# Fitting a nanobody to a cupin domain

Our target is a cupin 2 domain-containing protein from Marinobacterium: MTQVNNLLTNLPDASTAEVFEALAGAKGVEIERIVSHGQSSPEIGWCEQDRNEWVMVLRGAARIDFDATEDAGLGKSAELREGDSLNIPAGCRHRVGWTTPDFPTVWLAVHYPADQDPFGEAS

Our starting binder is a nanobody, numbered sequentially along its chain: QVQLVESGGGLVQAGASLRLSCAASGSIDDNRIYSIGWYRQAPGKQRELVAAIKVAFGSINYADSVKGRFTISRDRAKNMVYLQMNSLKPEDTAVYYCNFRIRILLYYEDSWGQGTQVTVSS

Structure prediction before any mutation:
């Protein structure tokens, strides 16, 4: 039975480690909530993955850094506040440079196949 | 970190069965596991997915070439992952690798075993 869920109430305690919750998924598409509280990626190295990742900050604040040696069109970094979203293409080297320690940051993350663009038309 | 050791490979005739085992050691929180799976690599080919349990989403995926013949399972209490391989074909000959994929913020980290050889003769 389908129920209404509020992603911003009764947040798990992420003070010592980020918390992941799977929300929905279908072949190749996966939706999850991530709650962080001051965590960031390791300071050395870059992350990349085989799928596109669309993310939105529902609450809190964060910065995503990109490998400036790649011509990905995303610039060097993106600061995200409540309501901001960003698509990280498959193979794009990135890291979470900062999440605010002052209060929880709530992310909505959608992973989807590299051969699709949710914002693209027949391009 | 998670350390993985595969076992159960060997030389068998076509049509036979084998069961691969993967022992996982180390401290791991299921909340951080995205998937647990088996991959294989034949000589001169790229490593390919065989079967995976997507722990985060509660689903299981199989490569088309093994559907109906192979079954992945997990014994969480024993930290064991299994691949039951039935009706083996010469095309299944490969080194089989166990994999754990762990979530870290906006990306994943993979842990791999050293692999176990499966050889299927005609």
């Amino acid at each position: 039975m389908t129920q209404v869920n509020n992603l911003l109430t009764n947040l798990p305690d992420a003070s010592t480690a980020e918390v992941f919750e799977a929300l929905a998924g279908a072949k190749g598409v996966e939706i999850e909530r991530i709650v962080s509280h001051g965590q960031s990626s390791p300071e050395i190295g870059w992350c990349e993955q085989d799928r596109n990742e669309w993310v939105m900050v529902l609450r809190g604040a964060a910065r995503i850094d990109f490998d400036a040696t790649e011509d990905a069109g995303l610039g060097k970094s993106a600061e995200l506040r409540e309501g901001d979203s960003l698509n990280i293409p498959a193979g794009c080297r990135h890291r979470v440079g900062w999440t605010t320690p002052d209060f929880p940051t709530v992310w909505l993350a959608v992973h989807y196949p590299a051969d699709q663009d949710p914002f693209g038309e027949a391009s | 970190q998670v350390q993985l050791v595969e076992s159960g490979g060997g030389l068998v005739q076509a049509g036979a069965s084998l069961r691969l085992s993967c022992a996982a050691s180390g401290s791991i929180d299921d909340n951080r596991i995205y998937s647990i799976g088996w991959y294989r690599q034949a000589p001169g080919k790229q490593r390919e997915l065989v079967a995976a349990i997507k722990v985060a989403f509660g689903s299981i995926n199989y490569a088309d070439s093994v559907k109906g013949r192979f079954t992945i399972s997990r014994d969480r209490a024993k930290n064991m992952v299994y691949l039951q391989m039935n009706s083996l074909k010469p095309e299944d000959t490969a080194v089989y690798y166990c994999n754990f994929r762990i979530r870290i913020l906006l990306y994943y980290e993979d842990s791999w075993g050293q692999g176990t050889q499966v050889t299927v003769s005609s």

The site combines a hydrophobic patch with several glutamates. In the binder's CDR3, Leu105 and Leu106 lie against the target's Val96, and Leu106 also reaches its Val55, Ile64 and Trp107. The binder's Arg32, Lys54 and Arg103 form salt bridges with the target's Glu18, Glu30 and Glu32, respectively.

Every structure and binding outcome here is computed, and nothing is measured. We compare each design with the baseline, the best so far.

## 1. Positions 31, 57 and 103

Changing asparagine 31 to tyrosine, phenylalanine 57 to lysine and arginine 103 to isoleucine is worth a look, because it sharply impairs predicted binding. No reliable complex emerges. Phe57 normally rests on the target's Ala22, Ala24 and Glu30, and isoleucine cannot replace Arg103's salt bridge. Either change could matter, as could the added bulk at 31.

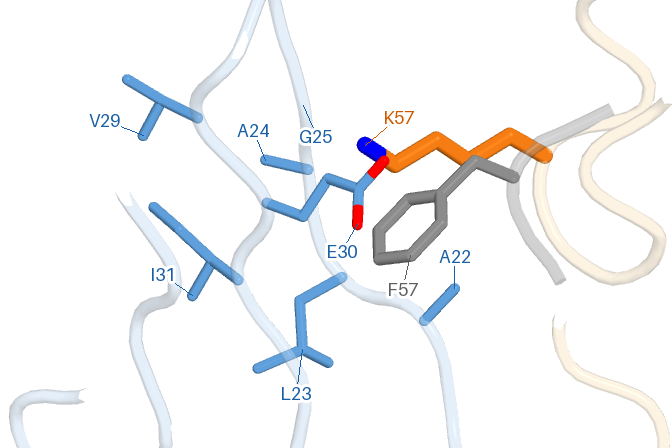
Phenylalanine 57 to lysine, laid onto the baseline pose near the target's Ala22, Ala24 and Glu30, with the old side chain gray, the new orange and the target blue. Each close-up shows one of several predicted models, with close polar atoms joined by dashes; some don't hold up in repeat predictions, and the text doesn't count them.

## 2. Position 104

With isoleucine 104 to tyrosine, the binder is expected to bind more tightly. Both side chains only graze the target's Glu18 and Phe20, so the effect may be indirect. Elsewhere, contacts shift, and the binder's Arg101 gains a salt bridge to the target's Asp50. This becomes the baseline.

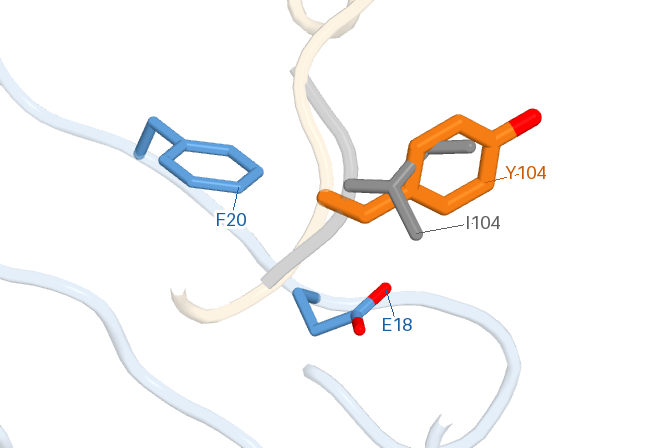
Isoleucine 104 to tyrosine, beside the target's Glu18 and Phe20.

## 3. Positions 34, 57 and 106

We evaluate tyrosine 34 to histidine, phenylalanine 57 to proline and leucine 106 to isoleucine, and the computed call is strongly unfavorable. The binder finds no convincing position. Histidine may fall short of Tyr34's hydrogen-bond partners, the target's Glu30 and Arg51. Proline constrains the backbone, and isoleucine branches differently in the hydrophobic patch. We cannot separate these effects.

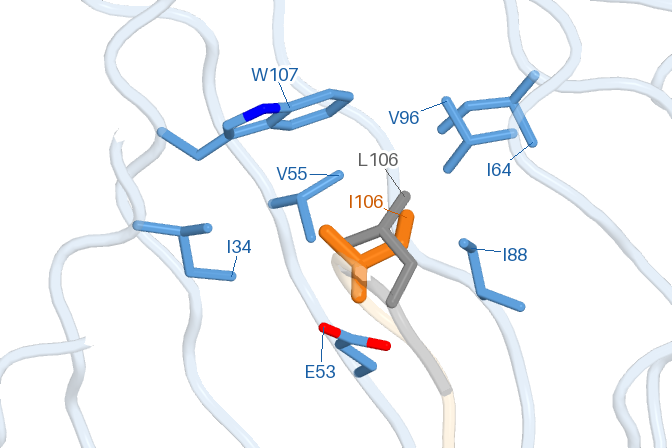
Leucine 106 to isoleucine, among the target's Val55, Ile64, Val96 and Trp107.

## 4. Position 59

The predicted verdict on serine 59 to glutamate is reduced binding. Serine makes no lasting contact, while glutamate puts negative charge near the target's Glu30. The binder's Phe57 also loses touch with the target's Glu30 and Glu32. In this setting, repulsion may unsettle the loop.

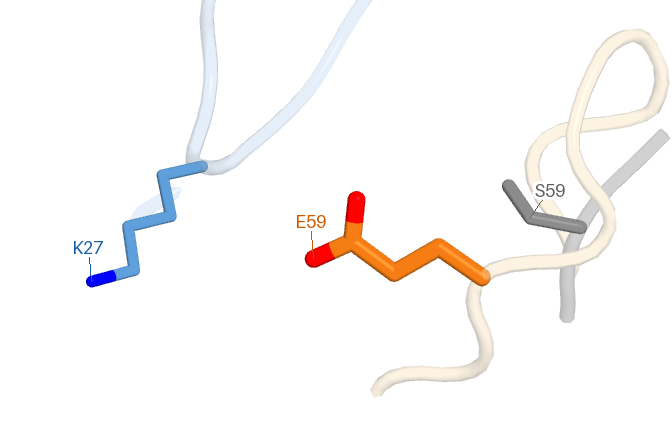
Serine 59 to glutamate, with the target's Lys27.

## 5. Position 56

In CDR2, alanine 56 to glycine leaves predicted binding about as it is. Alanine only brushes the target's Ala22 and Glu32, and glycine still brushes Ala22, so the methyl group seems to contribute little. We keep the baseline.

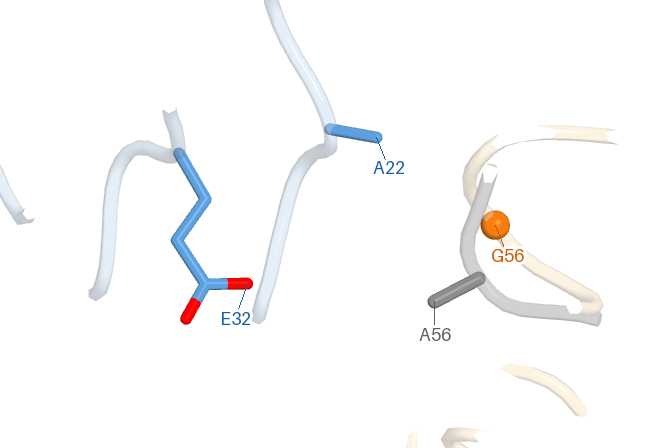
Alanine 56 to glycine, near the target's Ala22 and Glu32.

## 6. Position 57

Phenylalanine 57 to leucine deserves a look, because it severely impairs modelled binding. The baseline ring covers the target's Ala22, Glu30 and Glu32, and with leucine no credible complex forms. Since this substitution stands alone, we can infer that hydrophobicity is not enough: the broad, flat ring probably matters.

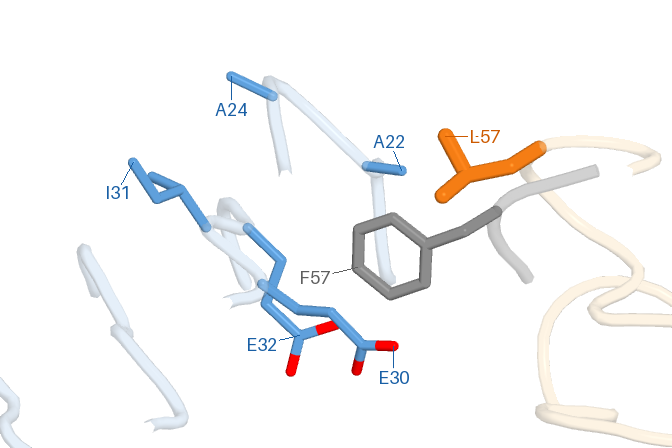
Phenylalanine 57 to leucine, by the target's Ala22, Glu30 and Glu32.

## 7. Position 108

With tyrosine 108 to phenylalanine, the binder is expected to bind about as tightly. Hydrogen bonds to the target's Asp50 disappear, but the ring stays against its Gln49 and now meets its His111. The hydroxyl looks dispensable. The baseline stands.

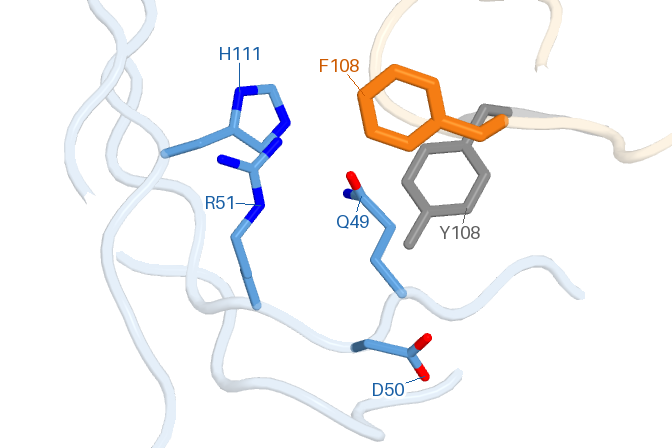
Tyrosine 108 to phenylalanine, with the target's Gln49, Asp50 and His111.

## 8. Positions 34, 57 and 105

For tyrosine 34 to threonine, phenylalanine 57 to leucine and leucine 105 to aspartate, the computed call is strongly unfavorable. No trustworthy arrangement emerges. Aspartate brings charge to where Leu105 meets the target's Ile34, Val96 and Trp107, and threonine is much shorter than Tyr34. But Leu57 alone already loses the pose, so neither is shown to be harmful.

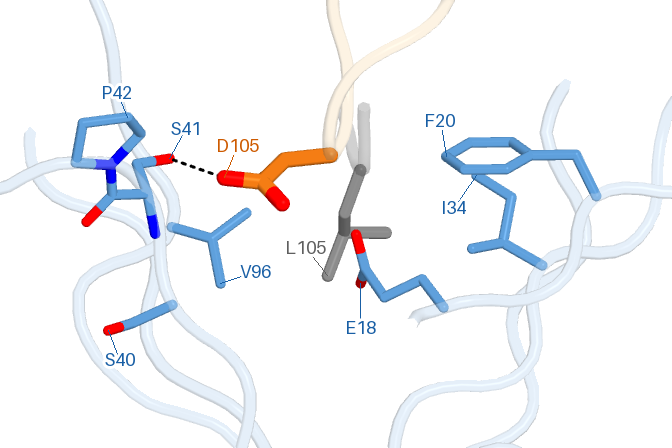
Leucine 105 to aspartate, near the target's Glu18, Ile34 and Val96.

## 9. Positions 32, 57, 104 and 108

The predicted verdict on arginine 32 to lysine, phenylalanine 57 to tyrosine, tyrosine 104 to phenylalanine and tyrosine 108 to phenylalanine is greatly reduced binding. Each is conservative, yet together they leave the binder's placement uncertain. Phe108 is neutral alone, which points toward the others or the combination. Lysine, for example, might pair less well with the target's Glu18.

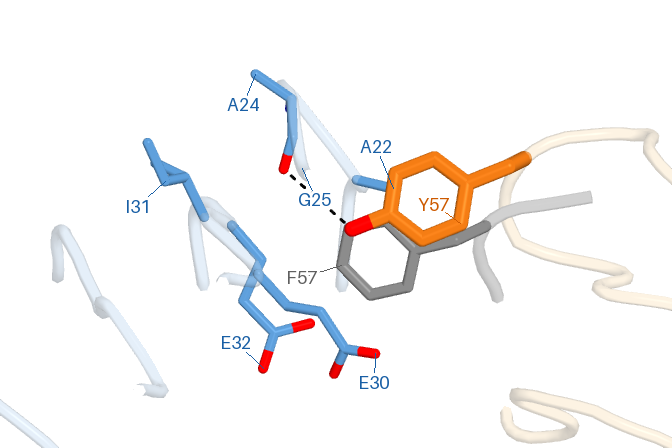
Phenylalanine 57 to tyrosine, near the target's Ala22, Glu30 and Glu32.

## 10. Positions 57, 61 and 108

Across CDR2 and CDR3, phenylalanine 57 to tyrosine, asparagine 61 to isoleucine and tyrosine 108 to tryptophan weaken predicted binding. Tyr57 keeps the target's Ala22 and Glu30 but loses Glu32. Ile61 gives up the target's Phe119, and Trp108 trades the target's Gln49 and Asp50 for Arg51 and His111. Tyrosine at 57 can therefore support a pose, though the cost cannot be assigned.

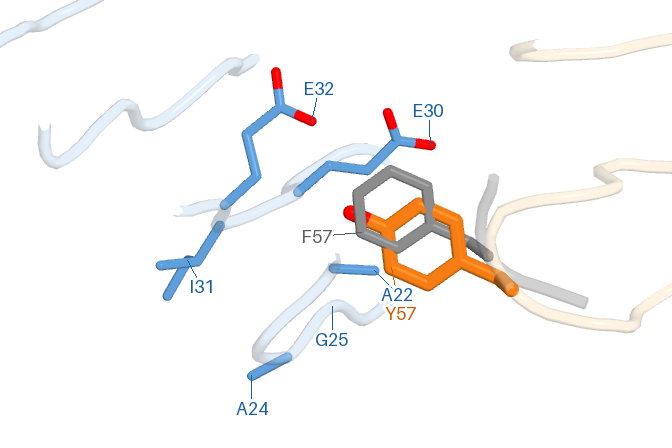
Phenylalanine 57 to tyrosine, with the target's Ala22, Ala24, Glu30 and Glu32.

## 11. Positions 32, 54, 57 and 107

Arginine 32 to aspartate, lysine 54 to arginine, phenylalanine 57 to arginine and tyrosine 107 to threonine merit a look, because together they badly impair predicted binding. No dependable complex appears. Aspartate would repel the target's Glu18, and Arg54 may reach its Glu30 differently. The ring at 57 goes too, as does the one at 107, which lies against the target's Ser41 and Cys47. Any could contribute.

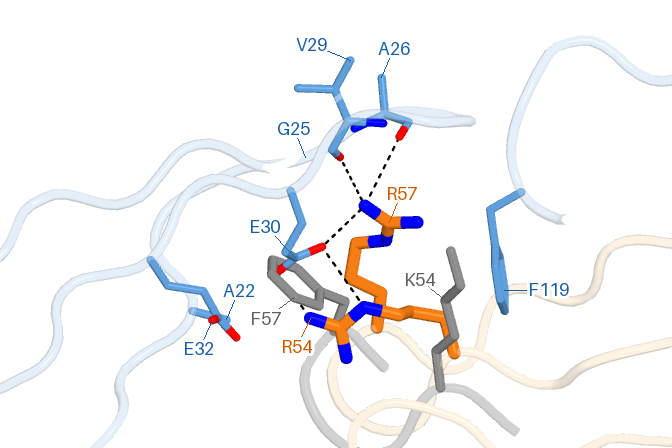
Phenylalanine 57 to arginine and lysine 54 to arginine, near the target's Ala22, Glu30 and Phe119.

## 12. Positions 31, 103 and 106

With asparagine 31 to histidine, arginine 103 to phenylalanine and leucine 106 to arginine, the binder is expected to bind far less tightly. Its position is unresolved. Likely costs are the lost salt bridge to the target's Glu32 and a charge forced into the hydrophobic patch. Asn31's hydrogen bond to the target's Phe20 backbone may suffer too.

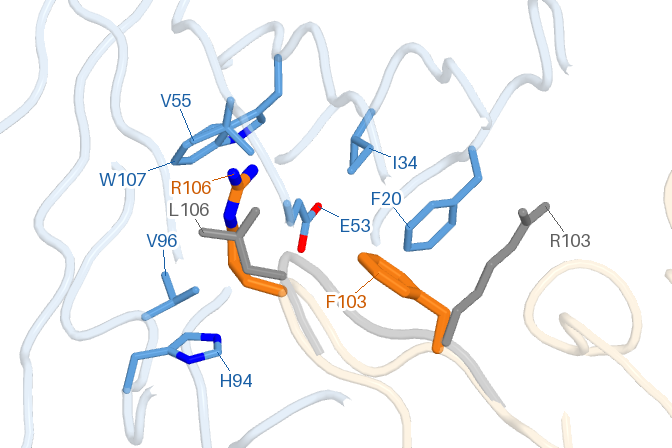
Leucine 106 to arginine and arginine 103 to phenylalanine, laid onto the baseline pose by the target's Phe20, Val96 and Trp107.

## 13. Positions 57, 105 and 106

We evaluate phenylalanine 57 to tyrosine, leucine 105 to alanine and leucine 106 to tyrosine, and the computed call is strongly unfavorable. No convincing complex forms. Since Tyr57 can support a pose, suspicion falls on the leucine replacements. Alanine may leave a gap by the target's Val96 and Trp107, while tyrosine may crowd them.

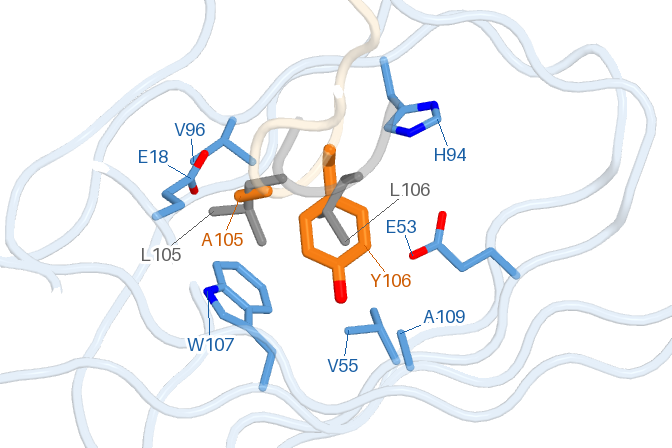
Leucine 106 to tyrosine and leucine 105 to alanine, near the target's Val55, Val96 and Trp107.

## 14. Positions 102, 108 and 109

The predicted verdict on isoleucine 102 to leucine, tyrosine 108 to phenylalanine and glutamate 109 to alanine is improved binding. Phe108 repeats the contacts of its neutral solo appearance, and positions 102 and 109 make no stable contact before or after. The contacts do not explain the gain, although shedding negative charge might suit this acidic target. All three enter the baseline.

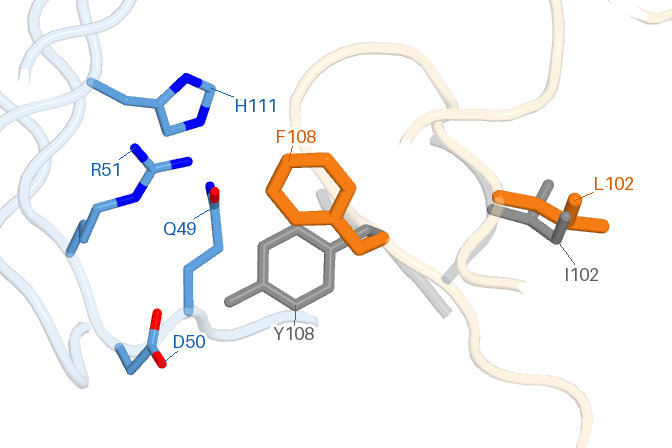
Tyrosine 108 to phenylalanine and isoleucine 102 to leucine, with the target's Gln49 and His111.

## 15. Positions 29, 56, 58 and 59

In CDR1 and CDR2, aspartate 29 to serine, alanine 56 to glycine, glycine 58 to arginine and serine 59 to glutamate strengthen predicted binding. Positions 29 and 58 make no lasting contact, Gly56 skims the target's Ala22, and Glu59 again approaches its Glu30. Elsewhere, the binder's Asn31 gains a hydrogen bond to the target's Glu18 backbone, and Arg103 gains a salt bridge to the target's Glu53. Ser29 and Arg58 may offset Glu59's charge, but neither is tested alone. We carry all four forward.

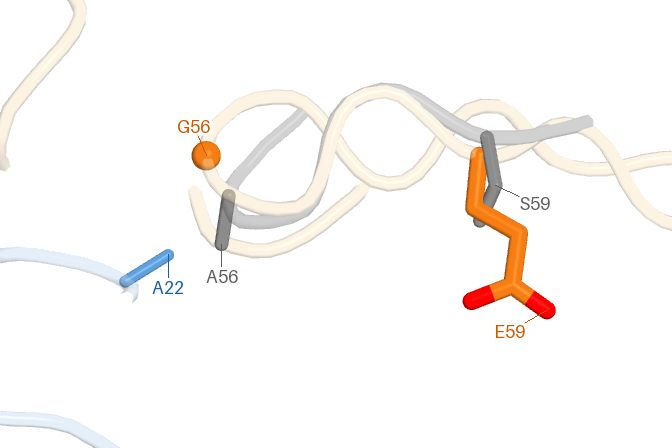
Alanine 56 to glycine and serine 59 to glutamate, with the target's Ala22.

## 16. Positions 57, 103, 104 and 105

Phenylalanine 57 to tyrosine, arginine 103 to tryptophan, tyrosine 104 to threonine and leucine 105 to phenylalanine are worth a look, because together they greatly impair predicted binding. The binder cannot be placed reliably. Tryptophan cannot form salt bridges to the target's Glu32 and Glu53, Phe105 may crowd the patch, and the helpful Tyr104 is gone. No single cause is isolated.

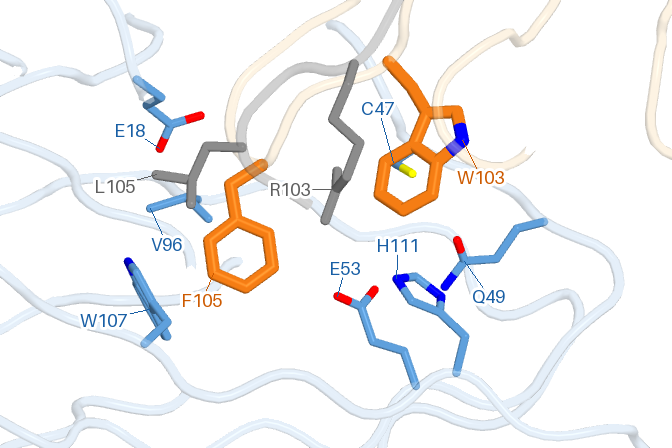
Leucine 105 to phenylalanine and arginine 103 to tryptophan, near the target's Glu53, Val96 and Trp107.

## What this target wants

Design 15 is the best overall, with far better predicted binding than the start and a moderately confident interface. It carries Ser29, Gly56, Arg58, Glu59, Leu102, Tyr104, Phe108 and Ala109.

Its sequence is: QVQLVESGGGLVQAGASLRLSCAASGSISDNRIYSIGWYRQAPGKQRELVAAIKVGFREINYADSVKGRFTISRDRAKNMVYLQMNSLKPEDTAVYYCNFRLRYLLYFADSWGQGTQVTVSS

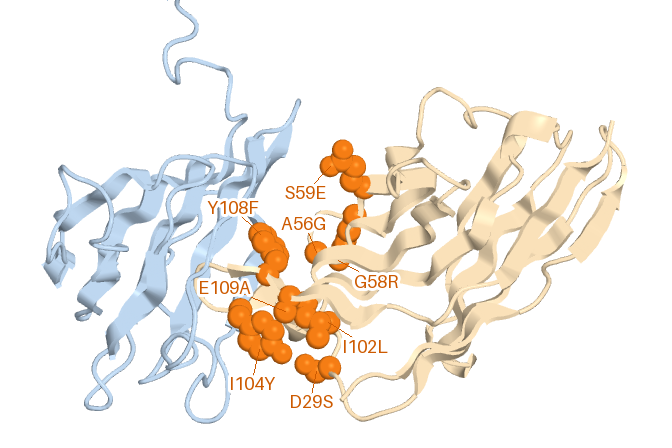
The final complex, with the target pale blue, the binder pale orange and side chains that differ from the start as orange spheres.

The predictions favor phenylalanine at binder position 57, over the target's Ala22, Ala24, Glu30 and Glu32. They favor leucines at 105 and 106 for the patch around the target's Val96 and Trp107. They also favor keeping the binder's Arg32, Lys54 and Arg103 opposite the glutamates, with Tyr34 for hydrogen bonding and Tyr107 against the target's Cys47. Of these positions, only 57 is tested alone.

At the edges, the predictions prefer tyrosine to isoleucine at binder position 104, and accept tyrosine or phenylalanine at 108. They argue against giving up the ring at 57 or adding Glu59 by itself and, more tentatively, against charging or resizing the leucines and removing the salt bridges.